# Nanobody mutations against UPF0301 protein RT0098

The starting design is a 115-residue nanobody that rests all three CDR loops on strands and loops of UPF0301 protein RT0098 from Rickettsia typhi. All structures here are computed, and effects on binding are estimated from them rather than measured.

Target sequence: MCDKIFHNLSGKTLVATPYVITKGIYHKSLIYMLSHTEEGAIGLIFNRLVNHVDLKSFFKIKEDKITSQVIVPIYLGGPIEHEKGFFLHSRDYNKNLLLDFHNDLAVSSNLEISEDIAFGQGPKNSLFIVGYTAWKPGQLEEELEKNLWLVMDCNKEFIFADNPENKWHNALKHLGIDEMYFSSQIGNA

Starting design: QLQLVESGGGLVQAGGSMRLSCAASRNIEVYEVGWHRQAPGKQRELVAKIFLSSTSYADSVKGRFTISRDNTKNTVYLQMNSLKVEDTAVYYCAAENAATGETYWGQGTQVTVSS

In silico complex, binder last:
Amino acid sequence: MCDKIFHNLSGKTLVATPYVITKGIYHKSLIYMLSHTEEGAIGLIFNRLVNHVDLKSFFKIKEDKITSQVIVPIYLGGPIEHEKGFFLHSRDYNKNLLLDFHNDLAVSSNLEISEDIAFGQGPKNSLFIVGYTAWKPGQLEEELEKNLWLVMDCNKEFIFADNPENKWHNALKHLGIDEMYFSSQIGNA
Amino acid sequence: QLQLVESGGGLVQAGGSMRLSCAASRNIEVYEVGWHRQAPGKQRELVAKIFLSSTSYADSVKGRFTISRDNTKNTVYLQMNSLKVEDTAVYYCAAENAATGETYWGQGTQVTVSS
């Protein structure tokens, strides 16, 4: 067996480099990695706000007497399966988790969490994300080798801050990186 | 190329239980894996599927069948309880890669439920 050590990026954040990813939904994106194996990877963009919705109407939550709307922002997680919703959330909520990252963060994707949020019994912090990003086998590793992404750890305060337009720049600041650094690293002459 | 091999089928009496296994040749963590079945003269139908830890079931099997997986063994299971004659079918495992949309199928395993 001649395989190299595989560095699993599940639970890490990818930070797009702007002069390699110059357009589209990945430009200046932050991606929370859900799974990373030799067969590919799955992640959620978490700084791309696209709409606000009433959660009760969106999930068609039935209620006997409550009429108050629960308006939440919707983030675009990627181009795949826009009807699939994910909640990236704090671990004070632990019912039927899709994924548990053990860093006070989890992901859920079921009706139960949407109902709990709508009725005030959800996690303290959450992001509602629709769609996801996926990589073919070897694709993420190749993109990392080509410097399309930097890797960082994000705490819950960073992830749940209500600043989607500034979050990418704040990620660079946390990494101690001047944006001009990317121009010299990418070699976009 | 992902290869899938089903096992665990056979003959069982109504009311009995059976566990099917779908062994994959590669890690299946990023795949959506499902069990499908095809009874004689009928179209193939989805029975259960699993993506990450999220499961879903056809109405006809809810409460009786459980899909699960063990990523360390590259295997997906279908636990079938309270079997009925109408569960008689060839059961197929299918895996769809989330990134490519490509779907891989096993060759199937026969489940026969006798009255």
């Amino acid at each position: 067996m001649c395989d190299k050590i595989f560095h699993n990026l599940s639970g890490k954040t990818l930070v797009a480099t702007p002069y390699v990813i110059t357009k589209g939904i990945y430009h200046k994106s932050l991606i929370y990695m859900l799974s990373h194996t030799e067969e590919g990877a799955i992640g959620l963009i978490f700084n791309r706000l696209v709409n606000h919705v009433d959660l009760k109407s969106f999930f068609k939550i039935k209620e006997d007497k409550i009429t108050s709307q629960v308006i939440v922002p919707i983030y675009l997680g990627g181009p795949i399966e826009h009807e699939k919703g994910f909640f990236l959330h704090s671990r004070d909520y632990n019912k039927n988790l899709l994924l548990d990252f053990h860093n006070d963060l989890a992901v859920s994707s079921n009706l139960e969490i949407s109902e709990d949020i709508a009725f005030g019994q959800g996690p303290k912090n959450s992001l509602f994300i629709v769609g996801y990003t996926a990589w073919k086998p070897g694709q993420l590793e190749e993109e990392l080798e080509k410097n399309l992404w930097l890797v960082m750890d994000c705490n819950k305060e960073f992830i749940f801050a209500d600043n989607p337009e500034n979050k990418w720049h704040n990620a660079l600041k946390h990494l101690g990186i001047d944006e001009m650094y990317f121009s010299s690293q990418i070699g976009n002459a | 190329q992902l290869q899938l091999v089903e096992s665990g089928g056979g003959l069982v009496q109504a009311g009995g239980s059976m566990r099917l296994s779908c062994a994959a040749s590669r890690n299946i963590e990023v795949y959506e894996v499902g069990w499908h079945r095809q009874a004689p003269g009928k179209q193939r139908e989805l029975v259960a599927k699993i993506f990450l830890s999220s499961t879903s079931y056809a109405d006809s099997v809810k409460g009786r069948f459980t899909i699960s997986r063990d990523n360390t063994k590259n295997t997906v299971y279908l636990q079938m309880n309270s079997l009925k004659v109408e569960d008689t079918a060839v059961y197929y495992c299918a895996a769809e890669n989330a990134a490519t949309g490509e779907t891989y199928w096993g060759q199937g395993t026969q489940v026969t439920v006798s009255s």

Numbering is sequential along each chain, with no antibody scheme. CDR1 lies along the target from Ser35 to Ile42, and binder Arg26, Val30 and Tyr31 join Asn97 of CDR3 around target Glu39. CDR2 meets target Ile42, Leu98 and Tyr132, while CDR3 covers target Tyr132 and Ala134 through Lys136.

## Step 1: V30I

Binder Val30, in CDR1, sits against target Glu39, Gly40 and Ile42. Think of V30I as a predicted upgrade to binding; it becomes the running best. Isoleucine also reaches target Ala41, although binder Ala99 loses its contacts. The extra methyl group may fill the site more fully.

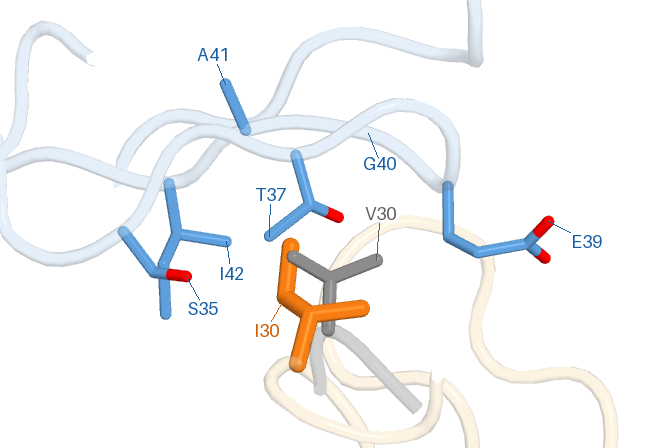
V30I beside target Glu39, Gly40, Ala41 and Ile42, with the old side chain gray, the new one orange and target residues blue. Throughout, dashed lines are the polar contacts of just the one model drawn; the discussion ignores those that don't recur across predictions.

## Step 2: I30V/E32D/S53G/E96R

Binder Ile30, on target Glu39 through Ile42, reverts to valine. Ser53 in CDR2 shares a backbone hydrogen bond with target Leu98, while Glu32 in CDR1 and Glu96 in CDR3 have no lasting contacts. Checked in silico, the set looks like a large upgrade, and all four mutations carry forward.

Binder Arg96 forms a salt bridge with target Glu81, Val30 keeps the isoleucine's partners, Gly53 only grazes target Leu98, and binder Ala99 regains its contacts. Reversing a charge near an acidic loop plausibly helps, but its share cannot be separated out.

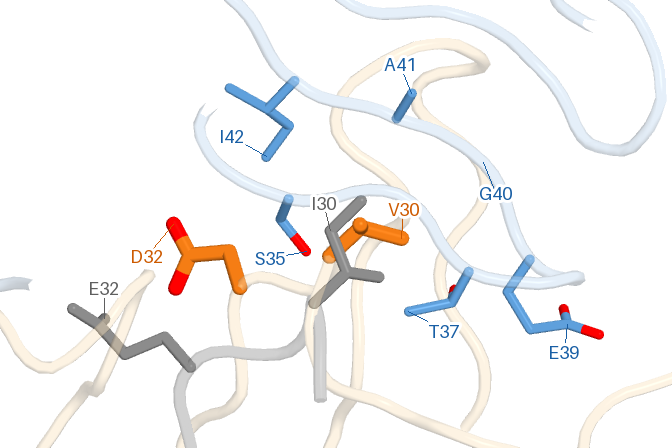
I30V and E32D, with target Ser35, Thr37 and Glu39 through Ile42.

## Step 3: V30H

Binder Val30 now lies on target Glu39 through Ile42. The V30H variant is predicted to be a much weaker binder than the running best and is dropped. Histidine hydrogen-bonds to target Thr37 and the Glu39 backbone, but binder Arg26, Asn27 and Glu29 each lose an interaction. The ring seems to make its bonds by displacing the rest of CDR1.

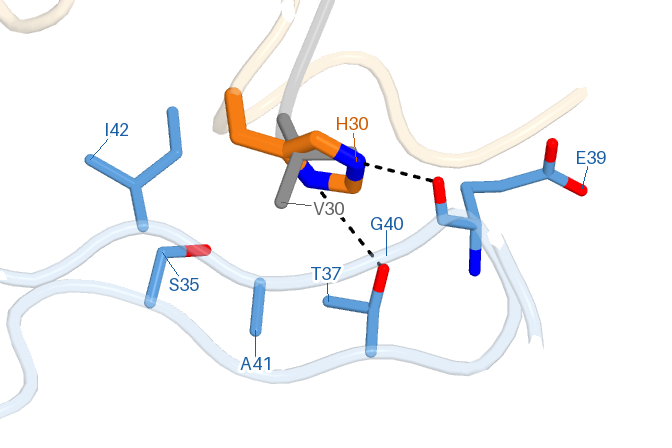
V30H among target Thr37, Glu39, Gly40 and Ile42.

## Step 4: V30W/N97Y/A98M/T100Q

Binder Val30 changes along with three CDR3 residues: Asn97, bonded to the target Glu39 backbone, Ala98 on target Tyr132, and Thr100 on target Lys136. By prediction, these mutations likely make the binder far looser, so the running best stands. No reliable binding arrangement emerges. Four larger side chains may overcrowd the interface.

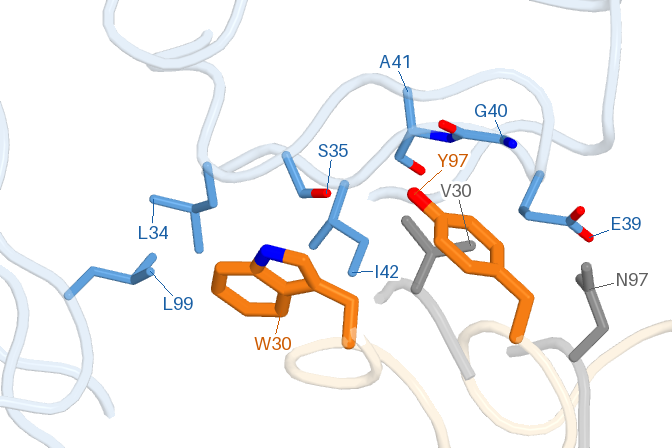
V30W and N97Y, with target Leu34, Ser35 and Glu39 through Ile42.

## Step 5: I28V/V30N/L52F/A99V

Alongside Val30, this changes binder Ile28, which has no stable contact, Leu52 on target Ile42, and Ala99 on target Ala134 through Lys136. Think of the set as a large downgrade to predicted binding; it is not kept. The nanobody cannot be placed with confidence, so no contacts identify the cause.

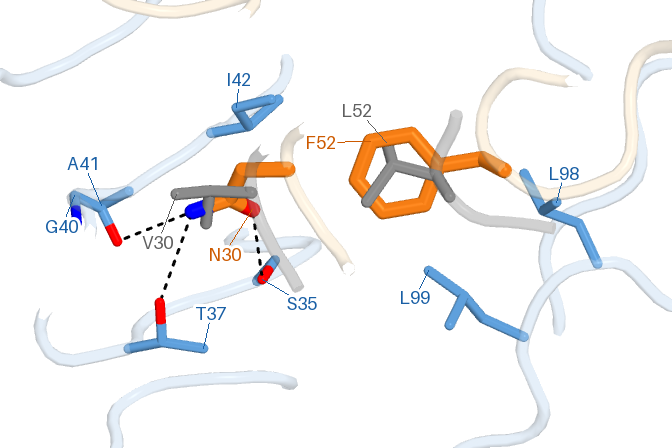
V30N and L52F, with target Ser35, Thr37, Ile42 and Leu98.

## Step 6: S54W/N97R

Binder Ser54, in CDR2, brushes target Leu98 and Ser109, and binder Asn97 bonds to the target Glu39 backbone. In silico, the pair looks like a wash, leaving the running best unchanged.

Tryptophan lies against target Lys84, Gly85, Phe86 and Ser109 and bonds to the Gly85 backbone. Arginine keeps the asparagine's bond, adds a salt bridge to target Glu39 and touches target Pro137. The contacts do not explain why these additions bring no gain.

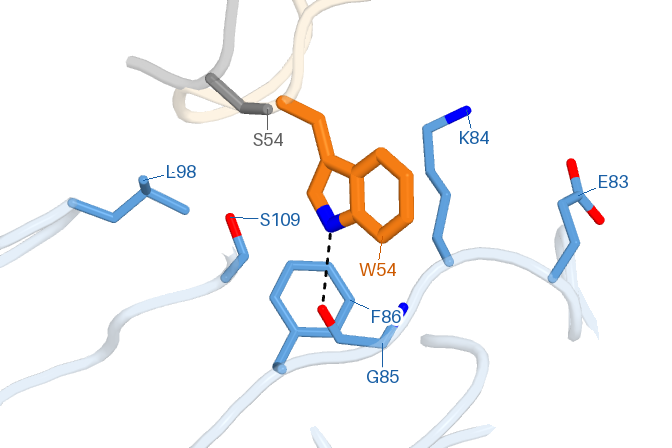
S54W near target Lys84, Gly85, Phe86 and Ser109.

## Step 7: V30L

Leucine replaces binder Val30 against target Glu39 through Ile42. The V30L variant is modelled as a weaker binder than the running best and is set aside. Leucine misses target Ala41, and binder Glu29 and Ala99 lose contacts, though binder Arg26 and Leu52 gain some. Since leucine and isoleucine are the same size, shape probably matters: valine and isoleucine branch at the beta carbon, next to the backbone, and leucine farther out.

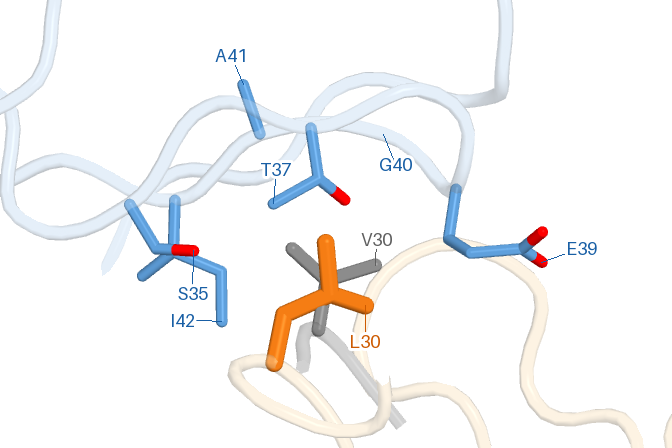
V30L beside target Glu39, Gly40, Ala41 and Ile42.

## Step 8: R26Y

Binder Arg26, in CDR1, leans on target Glu39 and forms a salt bridge with it. R26Y is expected to make the binder far looser, so arginine stays. Tyrosine still touches Glu39 but cannot pair with its charge, and binder Tyr31 and Asn97 lose their hydrogen bonds there. The salt bridge may hold this whole cluster together.

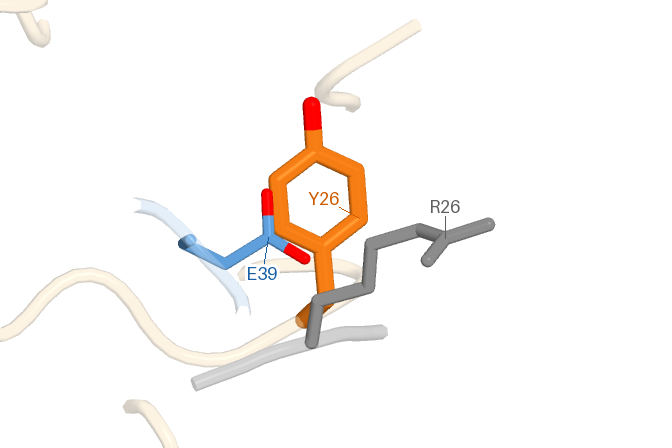
R26Y next to target Glu39.

## Step 9: R26Y/F51V

The same Arg26 mutation is paired with a change to binder Phe51, which contacts target Ile42, Lys84 and Tyr132 from CDR2. Think of the pair as a large computed downgrade; neither is kept. The binding position is uncertain. R26Y alone is already costly, so the effect of losing the phenyl ring is unknown.

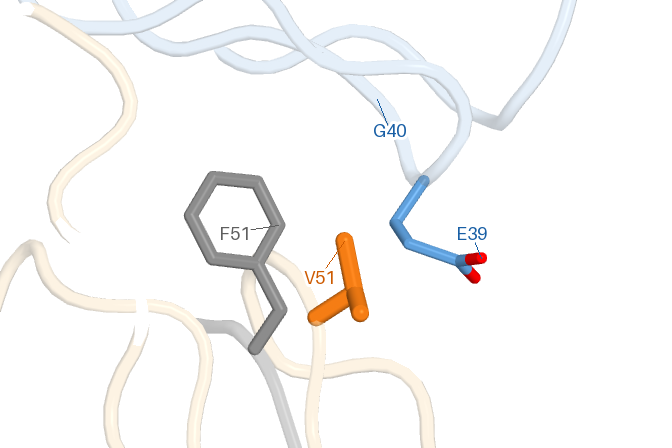
F51V with target Glu39 and Gly40, the old binder overlaid on the new pose.

## Step 10: A98M

Binder Ala98 touches target Tyr132. Checked in silico, A98M looks like a wash, and alanine stays. Methionine extends to target Ile80 and Glu81, but the binder loses the Arg96 salt bridge and the Asn97 hydrogen bond. The added packing may simply offset these polar losses.

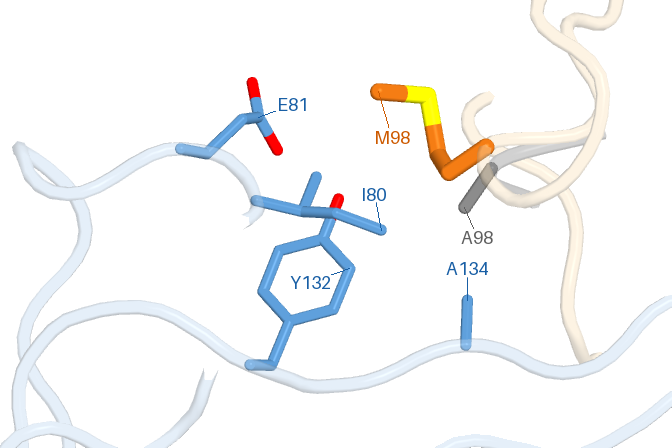
A98M among target Ile80, Glu81, Tyr132 and Ala134.

## Step 11: V30N/L52F/G53T/A99V

Binder Val30 and Leu52 both touch target Ile42, binder Gly53 skims target Leu98, and binder Ala99 rests on target Ala134 through Lys136. This variant is a weaker predicted binder than the running best and is dropped.

Asparagine hydrogen-bonds to target Ser35, Thr37 and Gly40, and threonine to the target backbone at Leu97 and Leu98. Phenylalanine shifts to target Ser35, Leu98 and Leu99, and the new valine misses target Trp135. As with V30H, binder Arg26, Asn27 and Glu29 lose interactions, which may outweigh the new bonds.

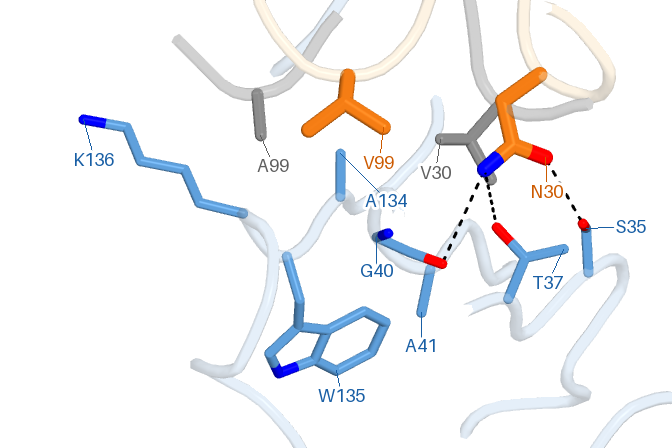
V30N and A99V, with target Ser35, Thr37, Gly40 and Ala134 through Lys136.

## Step 12: V30R/L52M

Binder Val30 and Leu52, which share target Ile42, both take longer side chains. In the model, the pair likely makes the binder far looser, and it is discarded. No dependable complex is found. A long, charged arginine may fit poorly where even leucine is costly, though methionine could contribute.

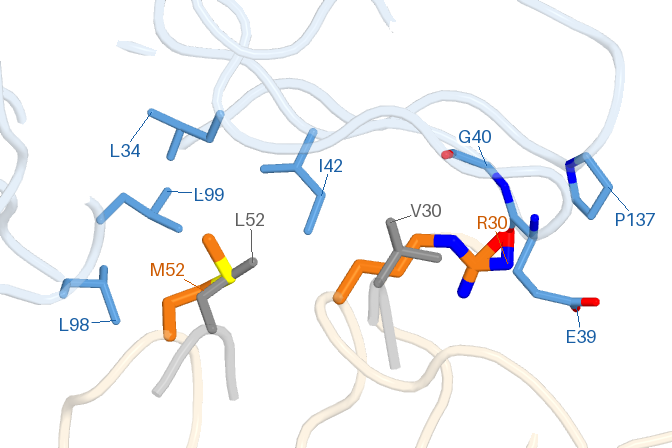
V30R and L52M, with target Glu39, Gly40, Ile42 and Leu98.

## Step 13: A99D

Binder Ala99 sets its methyl group against target Ala134, Trp135 and Lys136. Think of A99D as a large downgrade to expected binding; alanine stays. The nanobody's placement becomes unreliable. Despite the nearby lysine, a carboxylate is probably hard to bury in so close a contact.

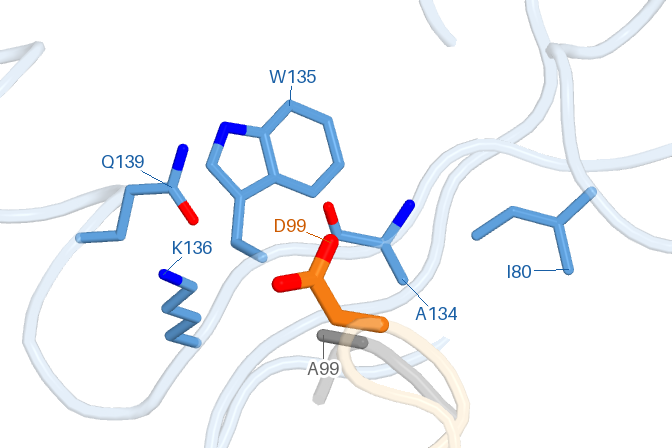
A99D with target Ala134, Trp135 and Lys136.

## Step 14: N27T/V30T

In CDR1, Asn27 touches target Thr37, and binder Val30 covers target Glu39 through Ile42. The computed result looks like a wash, and the running best holds. Binder Thr27 adds target Glu39, binder Thr30 trades that residue for target Ser35, and the binder's Arg96 salt bridge is lost. Threonine's valine-like shape may explain why it is tolerated.

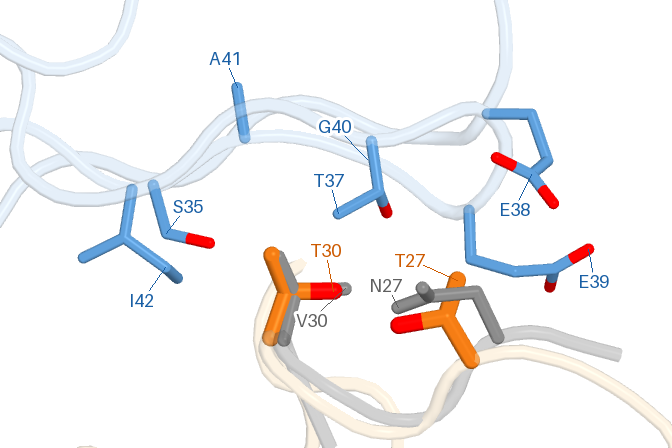
V30T and N27T beside target Ser35, Thr37, Glu39 and Ile42.

## Step 15: Y31M/A99I

Binder Tyr31 lies against target Glu39 and hydrogen-bonds to it, while binder Ala99 meets target Ala134 through Lys136. The Y31M/A99I variant is predicted to bind much more weakly than the running best and is not kept. Its docking is too uncertain to read. Loss of the aromatic ring, crowding by isoleucine or both could be responsible.

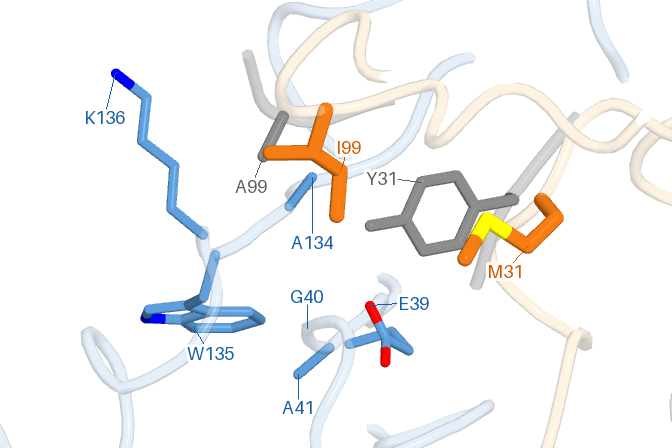
A99I and Y31M, with target Glu39 and Ala134 through Lys136.

## Step 16: Y31F/N97R

Binder Tyr31 and Asn97 both hydrogen-bond to target Glu39, the latter through the target backbone. Y31F/N97R is predicted to make the binder tighter and becomes the running best.

Phenylalanine gives up the hydrogen bond but stays against target Glu39. Arginine retains the backbone bond, adds a salt bridge and reaches target Pro137. Removing the hydroxyl may free the glutamate to pair with arginine, but N97R brings no gain alongside S54W, and neither mutation is tested alone.

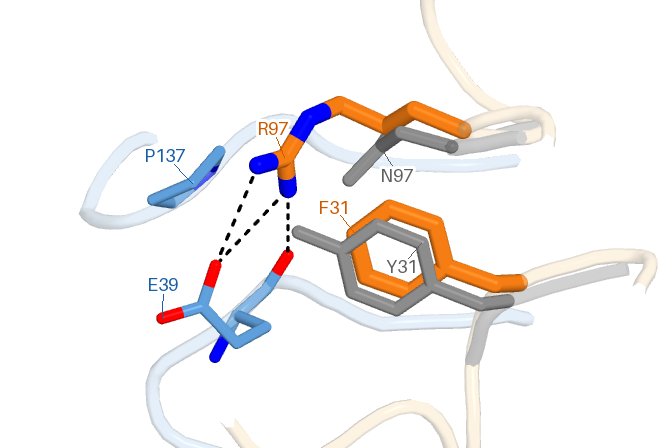
N97R and Y31F beside target Glu39 and Pro137.

## The Y31F/E32D/S53G/E96R/N97R design

The design from step 16 is the best overall, with a confidently modelled interface and far better predicted binding than the start.

Final design: QLQLVESGGGLVQAGGSMRLSCAASRNIEVFDVGWHRQAPGKQRELVAKIFLGSTSYADSVKGRFTISRDNTKNTVYLQMNSLKVEDTAVYYCAARRAATGETYWGQGTQVTVSS

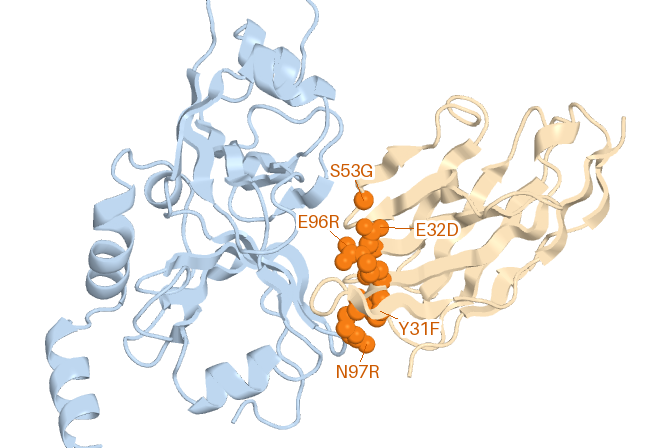
The final complex, with the target pale blue, the binder pale orange and side chains that differ from the start as orange spheres.

## What the predictions favor

The predictions favor positive charge facing the target's acidic loops: binder Arg26 and Arg97 at target Glu39, and binder Arg96 at target Glu81. Of these, only Arg26 is supported by a single mutation. Binder position 30 suits a compact, beta-branched side chain, and position 99 does best as alanine among the variants tried. The best design also keeps aromatic rings at binder positions 31 and 51, though their roles are not isolated.

The predictions disfavor replacing binder Arg26 with tyrosine, putting aspartate at 99, or using leucine or histidine at 30. Combinations with tryptophan, arginine or asparagine at 30 also fare poorly. Extra bulk at 54 or 98 shows no net benefit, and new hydrogen bonds do not appear to pay when the existing CDR1 contacts are lost.